# Side-chain chemistry of a minibinder against a Fusobacterium AAA domain protein

This site posed a problem of mixed chemistry. Its methionine, leucine and phenylalanine side chains lay beside several lysines and an aspartate, so a binder had to cover a greasy surface while leaving nearby charges with either water or a partner. The target was an AAA domain-containing protein from Fusobacterium, and the sequence used may represent just one domain.

Target sequence: MEKGKKKDGKIISFMNMKGGVGKTSLCVNLAVILAKKYKKKILIVDMDPQMNATQYLFKKEIYDKEFFEKKKTIYELFKIFQAESTECNVIDGVSNKKNLSQKKSNINDIIVAKEENLDMIVGNFEMTTLALLGSSDISSVLVNYFKEQKIVQKYDFIFIDCPPTSSIYTTAALLATNYYILVVKTDFFSKLGISMMKKAIEKHNQKNQHTKVELLGIICNMYREKQDKNLLKDIREKYSQDFFETIIPMKIIKIDDYSPEFFIKTDGLKKCTKELAKEFLKRLEEEK

Starting 64-residue minibinder: QNLFFGFFKELTDEEIFEEFVELKRDLRRYGLSDEEIKEILRYYLSQFSQDFDVEEMVEEIMKE

Structure prediction before any mutation:
Amino acid sequence: MEKGKKKDGKIISFMNMKGGVGKTSLCVNLAVILAKKYKKKILIVDMDPQMNATQYLFKKEIYDKEFFEKKKTIYELFKIFQAESTECNVIDGVSNKKNLSQKKSNINDIIVAKEENLDMIVGNFEMTTLALLGSSDISSVLVNYFKEQKIVQKYDFIFIDCPPTSSIYTTAALLATNYYILVVKTDFFSKLGISMMKKAIEKHNQKNQHTKVELLGIICNMYREKQDKNLLKDIREKYSQDFFETIIPMKIIKIDDYSPEFFIKTDGLKKCTKELAKEFLKRLEEEK
Amino acid sequence: QNLFFGFFKELTDEEIFEEFVELKRDLRRYGLSDEEIKEILRYYLSQFSQDFDVEEMVEEIMKE
């Protein structure tokens, strides 16, 4: 019935060239509307040590008690690799074997439910402390986990919120990724940044023949009609096939209202988010 | 601290140069003065981790 004949889920990395473009909220808001309105099974993976996606979805108290203290975060995945890298030879093989067994059993426990059709691997600021040396084994941690857990058989979409700065975590995300979405704000840098990002991903693909990360599209976020119209037109002329038709307007949101629930229920934002979700699904249909 | 550099460290100095020549041409078309353009080029180029001299790069970009 629900057989292996169903299409595998798609792994989508959300990327930006600089901070302040609203990538994380866009990633999460799109995931929420796809889960709630389109009944898609979504996994969000917070790869950013700053934990913005996690903080957007969970209150601090819940995160601390249910995830951080219980060791149910993305950190456990990379921590297990750290233990294997140490060879487990320090003192006591029995102790090391027990620790490895516990860490493997915890891997399945790091996926947490947010709500119906929406699961998450939450972030952890301790990712900043894993001073990773750029080993290829560390870069493969996420893709190997996804394979072992049959993630693409369990979810329609896996959204990875990528950090803009960390090369090892970004590399780990890209090695697992089918498509990337580039989130931009309209400014003088955007046209140049898009070109440079495409070149950087092309170089990644040349070095990693097991993956071919493809651009799904570019989303203009935080759009200001009066200020941005002419500049956006210029940028889109160069990248016309790459840009989503849907444009997300800038909205001033009170800090107490900063949540996916507010975003998808606010009239103007609800319409744009639904249009974005429809176009997202259409682009993936065409990529098949 | 420079969030920009993580994706671009694999680019060569020549690739960065060519992109910034296009940025300079766009800024001039938008009506910015040469001094305004140079300030923008310095701001962005200084954020790259590559080992080029930012002032030399700006000067070469402006010559194109």

The binder initially met the target through its N-terminal loop, its first two helices and the loops following them. Each mutant was compared with the parent sequence, meaning the best design at that point. All structures and effects described here were predicted by a structural model and, however plausible, were not verified by measurement.

(1) F5S, in the binder's N-terminal loop, had a neutral predicted effect, and the parent sequence was retained. Phe5 had made no steady target contact, whereas serine lay against target Met17 and formed a backbone-to-backbone hydrogen bond with it. Meanwhile, binder Phe4 lost target Met17 and binder Leu32 lost target Phe188, so gains and losses may have cancelled.

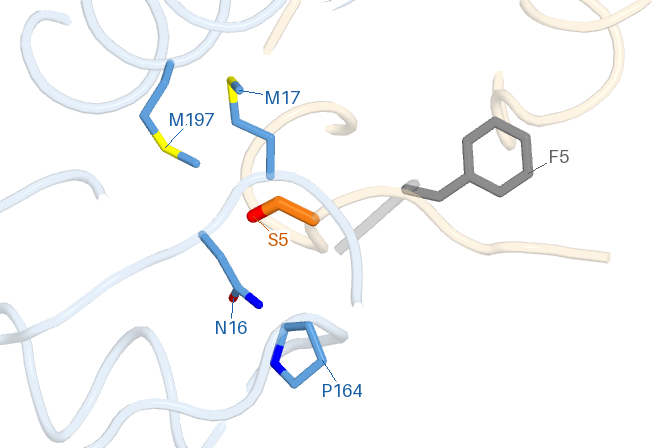
F5S near target Asn16, Met17, Pro164 and Met197, with the old binder overlaid on the new pose, the old side chain gray, the new one orange and target residues blue. These views use one predicted model apiece and draw its polar contacts as dashes; the description keeps to bonds found in a majority of the models.

(2) For F7L, in the same loop, the predicted effect was positive, and the mutant became the parent sequence. Phe7 had rested against target Met15, Thr170 and Met197, while leucine kept only Thr170. Reduced contact does not itself explain an improvement, but removing the ring may have let the loop settle differently.

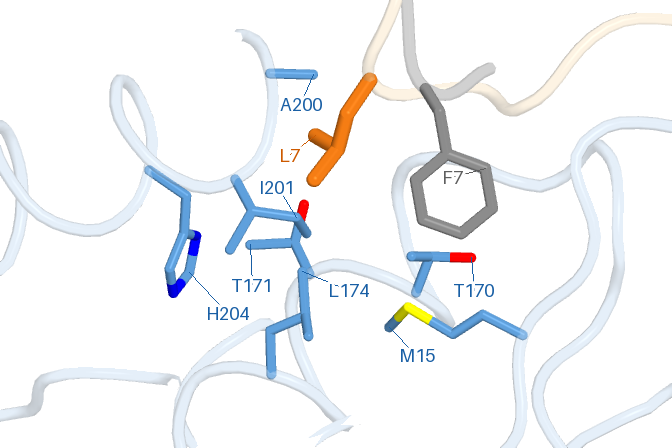
F7L with target Met15, Thr170, Leu174 and Ala200 among the surrounding residues.

(3) E15A, in helix 1, had a strongly negative predicted effect and was discarded. Glu15 had formed a salt bridge with target Lys203, whereas the short, uncharged alanine made no lasting contact. Loss of that charge pair was the likely cause.

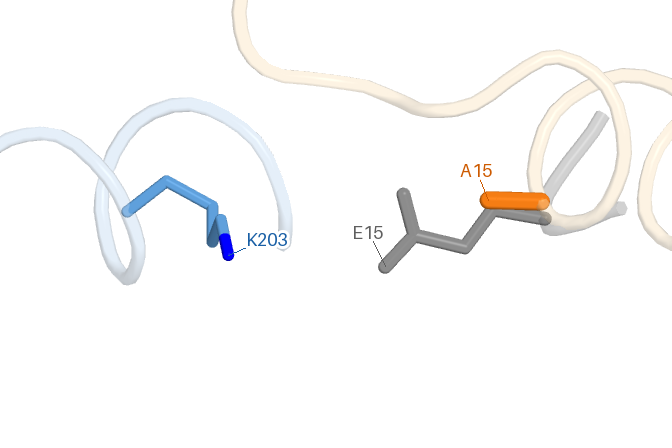
E15A beside target Lys203.

(4) F5S was tried again, now alongside Leu7, and its predicted effect was positive, so it was carried forward. In this parent sequence, Phe5 occupied the site vacated by Phe7, against target Met15, Thr170 and Met197, and also contacted Ile201 and Met17, the latter with a backbone hydrogen bond. Serine only grazed target Thr165 and Ser166. However, binder Leu7 moved from target Thr170 to Thr165, gaining a backbone hydrogen bond, and binder Phe4 reached target Met196. The benefit probably came from this rearrangement, which would explain why the same substitution fared differently beside Phe7.

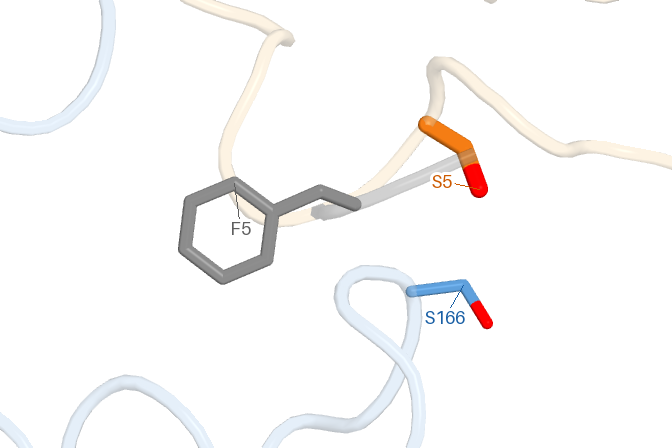
F5S near target Ser166, with the old binder overlaid on the new pose.

(5) The loop substitution E10L gave a negative predicted effect and was dropped. Glu10 had made a salt bridge with target Lys207. Leucine instead lay against target Lys203, His204 and Lys207, with a backbone hydrogen bond to Lys203. Along this positively charged edge, broader nonpolar contact apparently could not replace a complementary charge.

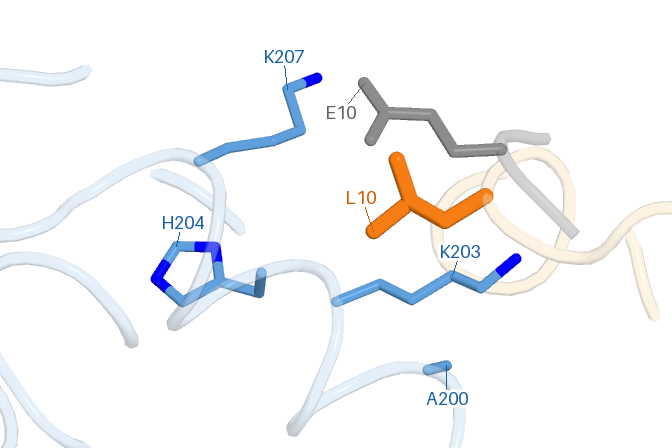
E10L with target Ala200, Lys203, His204 and Lys207.

(6) With F20L in helix 1, the predicted effect was strongly negative, so Phe20 stayed. Its ring had pressed against target Leu192, but leucine held no steady contact. Binder Leu3 also lost target Lys18 and Phe189, and binder Phe4 lost Met17. Hydrophobicity alone seemed insufficient without the ring's reach and shape.

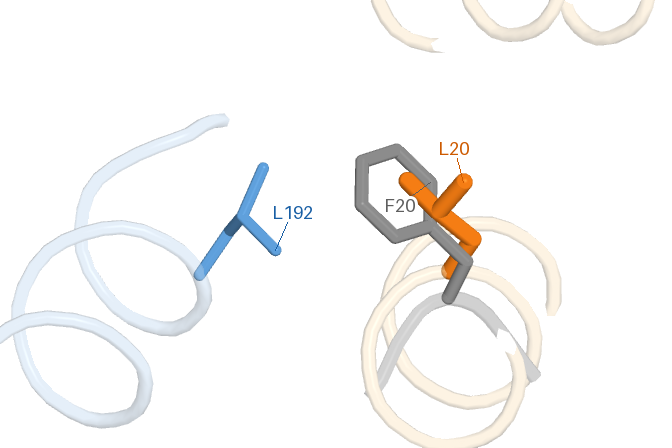
F20L beside target Leu192.

(7) L23Y, a turn farther along helix 1, had a positive predicted effect and entered the parent sequence. Leucine had only brushed target Phe188 and Leu192, whereas tyrosine settled against Phe189 and Leu192. Binder Leu3 also gained target Met17. The larger aromatic side chain probably filled space that leucine had left open over this hydrophobic patch.

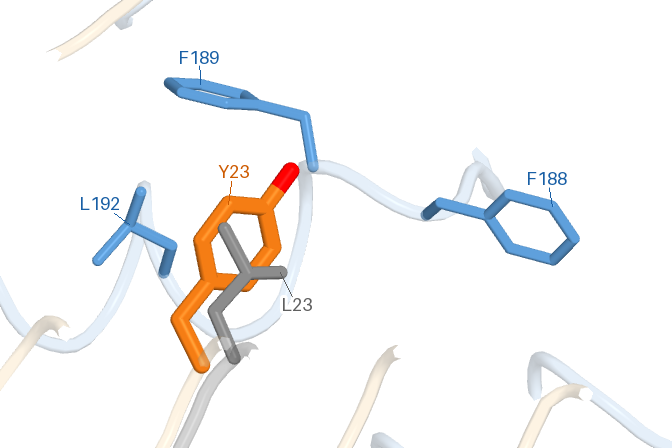
L23Y with target Phe188, Phe189 and Leu192.

(8) The predicted effect of Y30W, also in helix 1, was neutral, and tyrosine was kept. Both rings contacted target Phe188, Leu231 and Asp234, and both residues hydrogen-bonded to Asp234. Tryptophan added target Lys191 to no evident advantage. Either side chain seemed able to supply an aromatic face together with a hydrogen-bond donor.

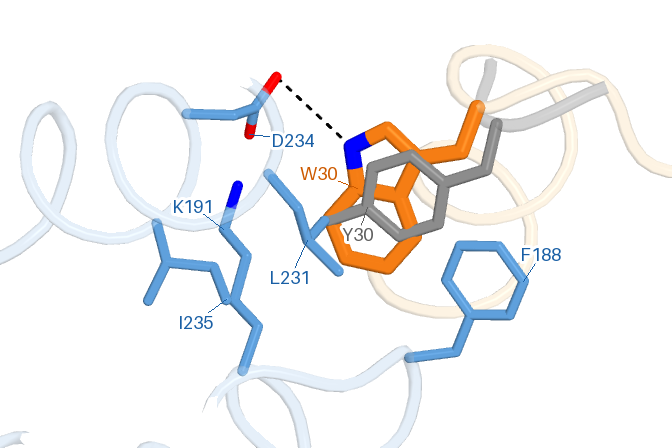
Y30W with target Phe188, Lys191, Leu231, Asp234 and Ile235.

(9) F48I, in the loop after helix 2, produced a strongly negative predicted effect and was not retained. Phe48 had leaned on target Met196, which isoleucine scarcely reached, and contacts shifted in the binder's N-terminal loop as well. Aromatic rings pair well with methionine sulfur, and the shorter, branched side chain was probably a poor replacement.

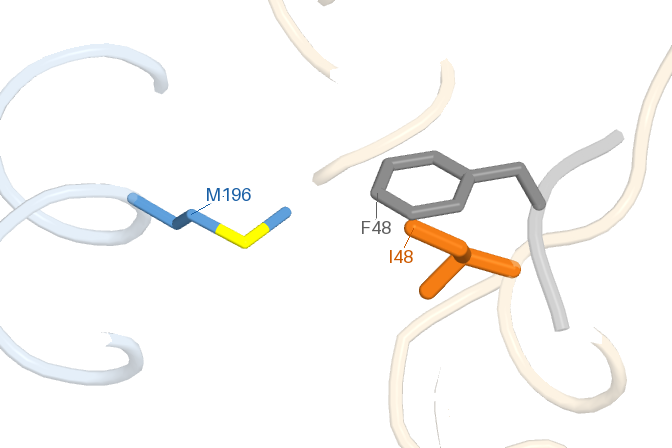
F48I beside target Met196.

(10) Back in the N-terminal loop, L7A had a strongly negative predicted effect, leaving the parent sequence unchanged. Leu7 had contacted target Thr165, Leu174 and Ala200 and shared a backbone hydrogen bond with Thr165. Alanine merely skimmed target Pro164 and Ser166, while binder Leu3 lost its hold on Met17, Thr165 and Phe189. Position 7 appeared to need enough bulk to anchor the loop, although the earlier comparison with phenylalanine showed that bigger was not always better.

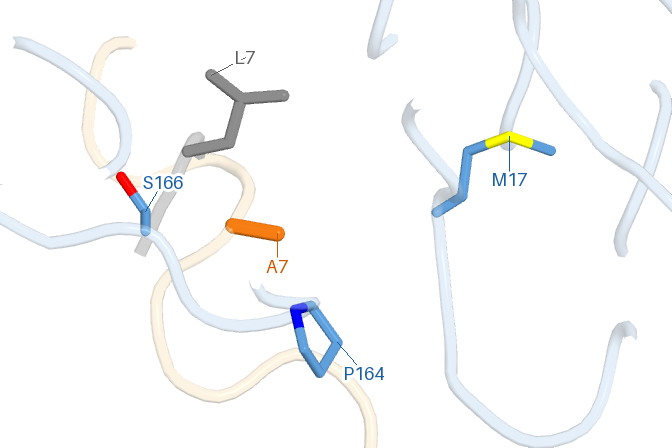
L7A near target Met17, Pro164 and Ser166, with the old binder overlaid on the new pose.

(11) N2P, near the binder's N-terminus, was neutral in its predicted effect and was set aside. Asparagine and proline each made only glancing contact with target Ser166, suggesting that a stiffer backbone here had little to stabilize.

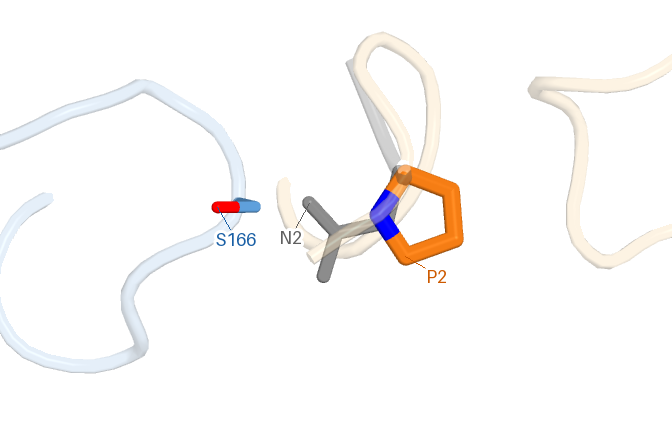
N2P beside target Ser166.

(12) Y23F removed a hydroxyl from helix 1, with a neutral predicted effect, and Tyr23 remained. Phenylalanine preserved the contact with target Leu192 but lost that with Phe189. The earlier gain over leucine therefore probably came from placing a ring against Leu192, with little owed to the hydroxyl.

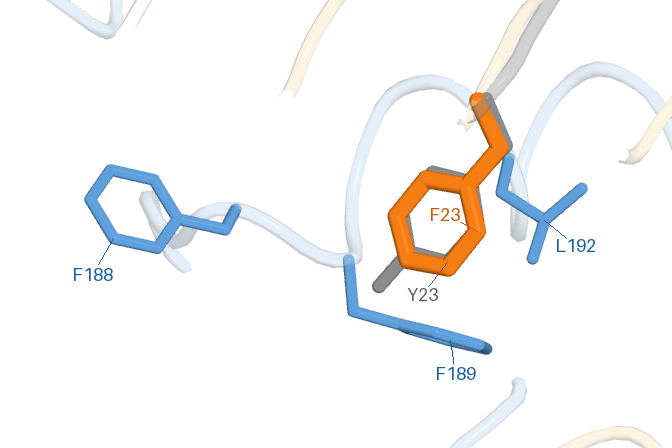
Y23F with target Phe188, Phe189 and Leu192.

(13) For R29F in helix 1, the predicted effect was strongly negative, and arginine was retained. Arg29 had formed a salt bridge with target Asp234 despite sitting near the like charge of target Lys191. Phenylalanine found no stable contact, and binder Leu3 lost interactions with target Lys18, Thr165 and Phe189. The salt bridge seemed to matter more than relief of any repulsion.

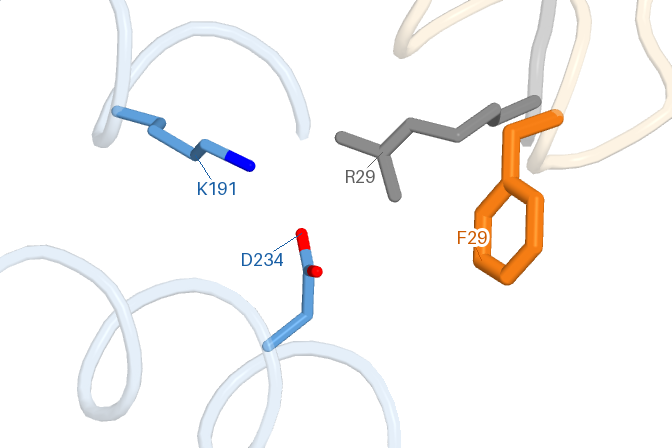
R29F with target Lys191 and Asp234.

(14) N2G had a neutral predicted effect and was not adopted. Like asparagine, glycine hardly met target Ser166. Since flexible glycine and rigid proline fared alike, this loop position probably contributed little to the interface.

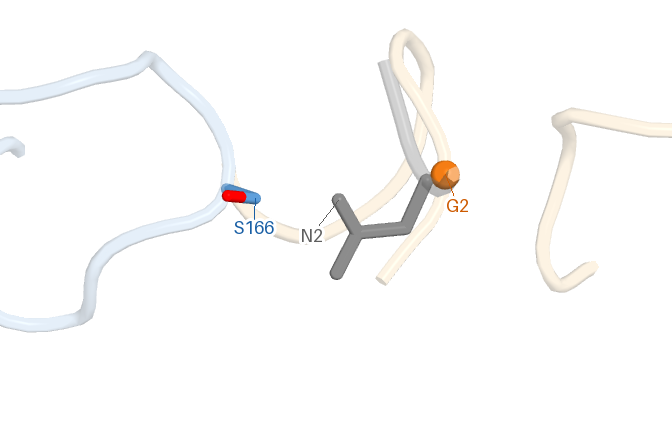
N2G beside target Ser166.

The best design overall combined F5S, F7L and L23Y. Their joint predicted effect relative to the start was strongly positive, and the interface was modelled with confidence.

Final sequence: QNLFSGLFKELTDEEIFEEFVEYKRDLRRYGLSDEEIKEILRYYLSQFSQDFDVEEMVEEIMKE

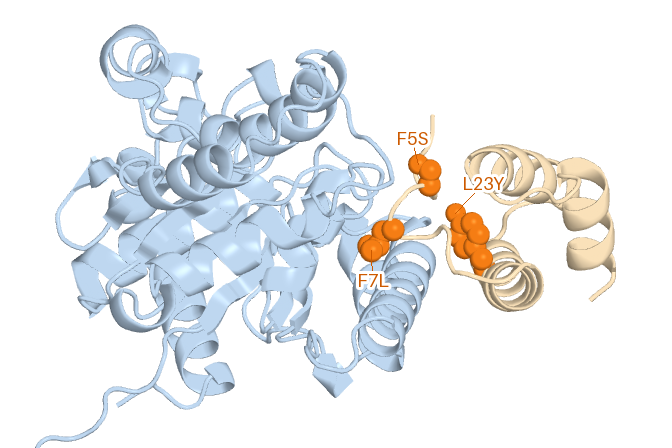
The final complex, with the target pale blue, the binder pale orange and side chains that differ from the start as orange spheres.

Against this target, the predictions favored aromatic side chains over the hydrophobic patches: binder Phe20 and either tyrosine or phenylalanine at position 23 against target Leu192, binder Phe48 against target Met196, and tyrosine or tryptophan at position 30 beside target Phe188 and Asp234. In the binder's N-terminal loop, they favored leucine at position 7 and, once that was present, serine at position 5. Position 2 was tolerant.

Around those patches, the predictions favored complementary charges, pairing binder Glu10, Glu15 and Arg29 with target Lys207, Lys203 and Asp234, respectively. Binder Glu19 and Asp26 also paired with target Lys199 and Lys191, although neither was varied. The substitutions to avoid were those that traded a salt bridge for a nonpolar side chain, replaced the ring at position 20 or 48 with a smaller aliphatic group, or cut Leu7 back to alanine.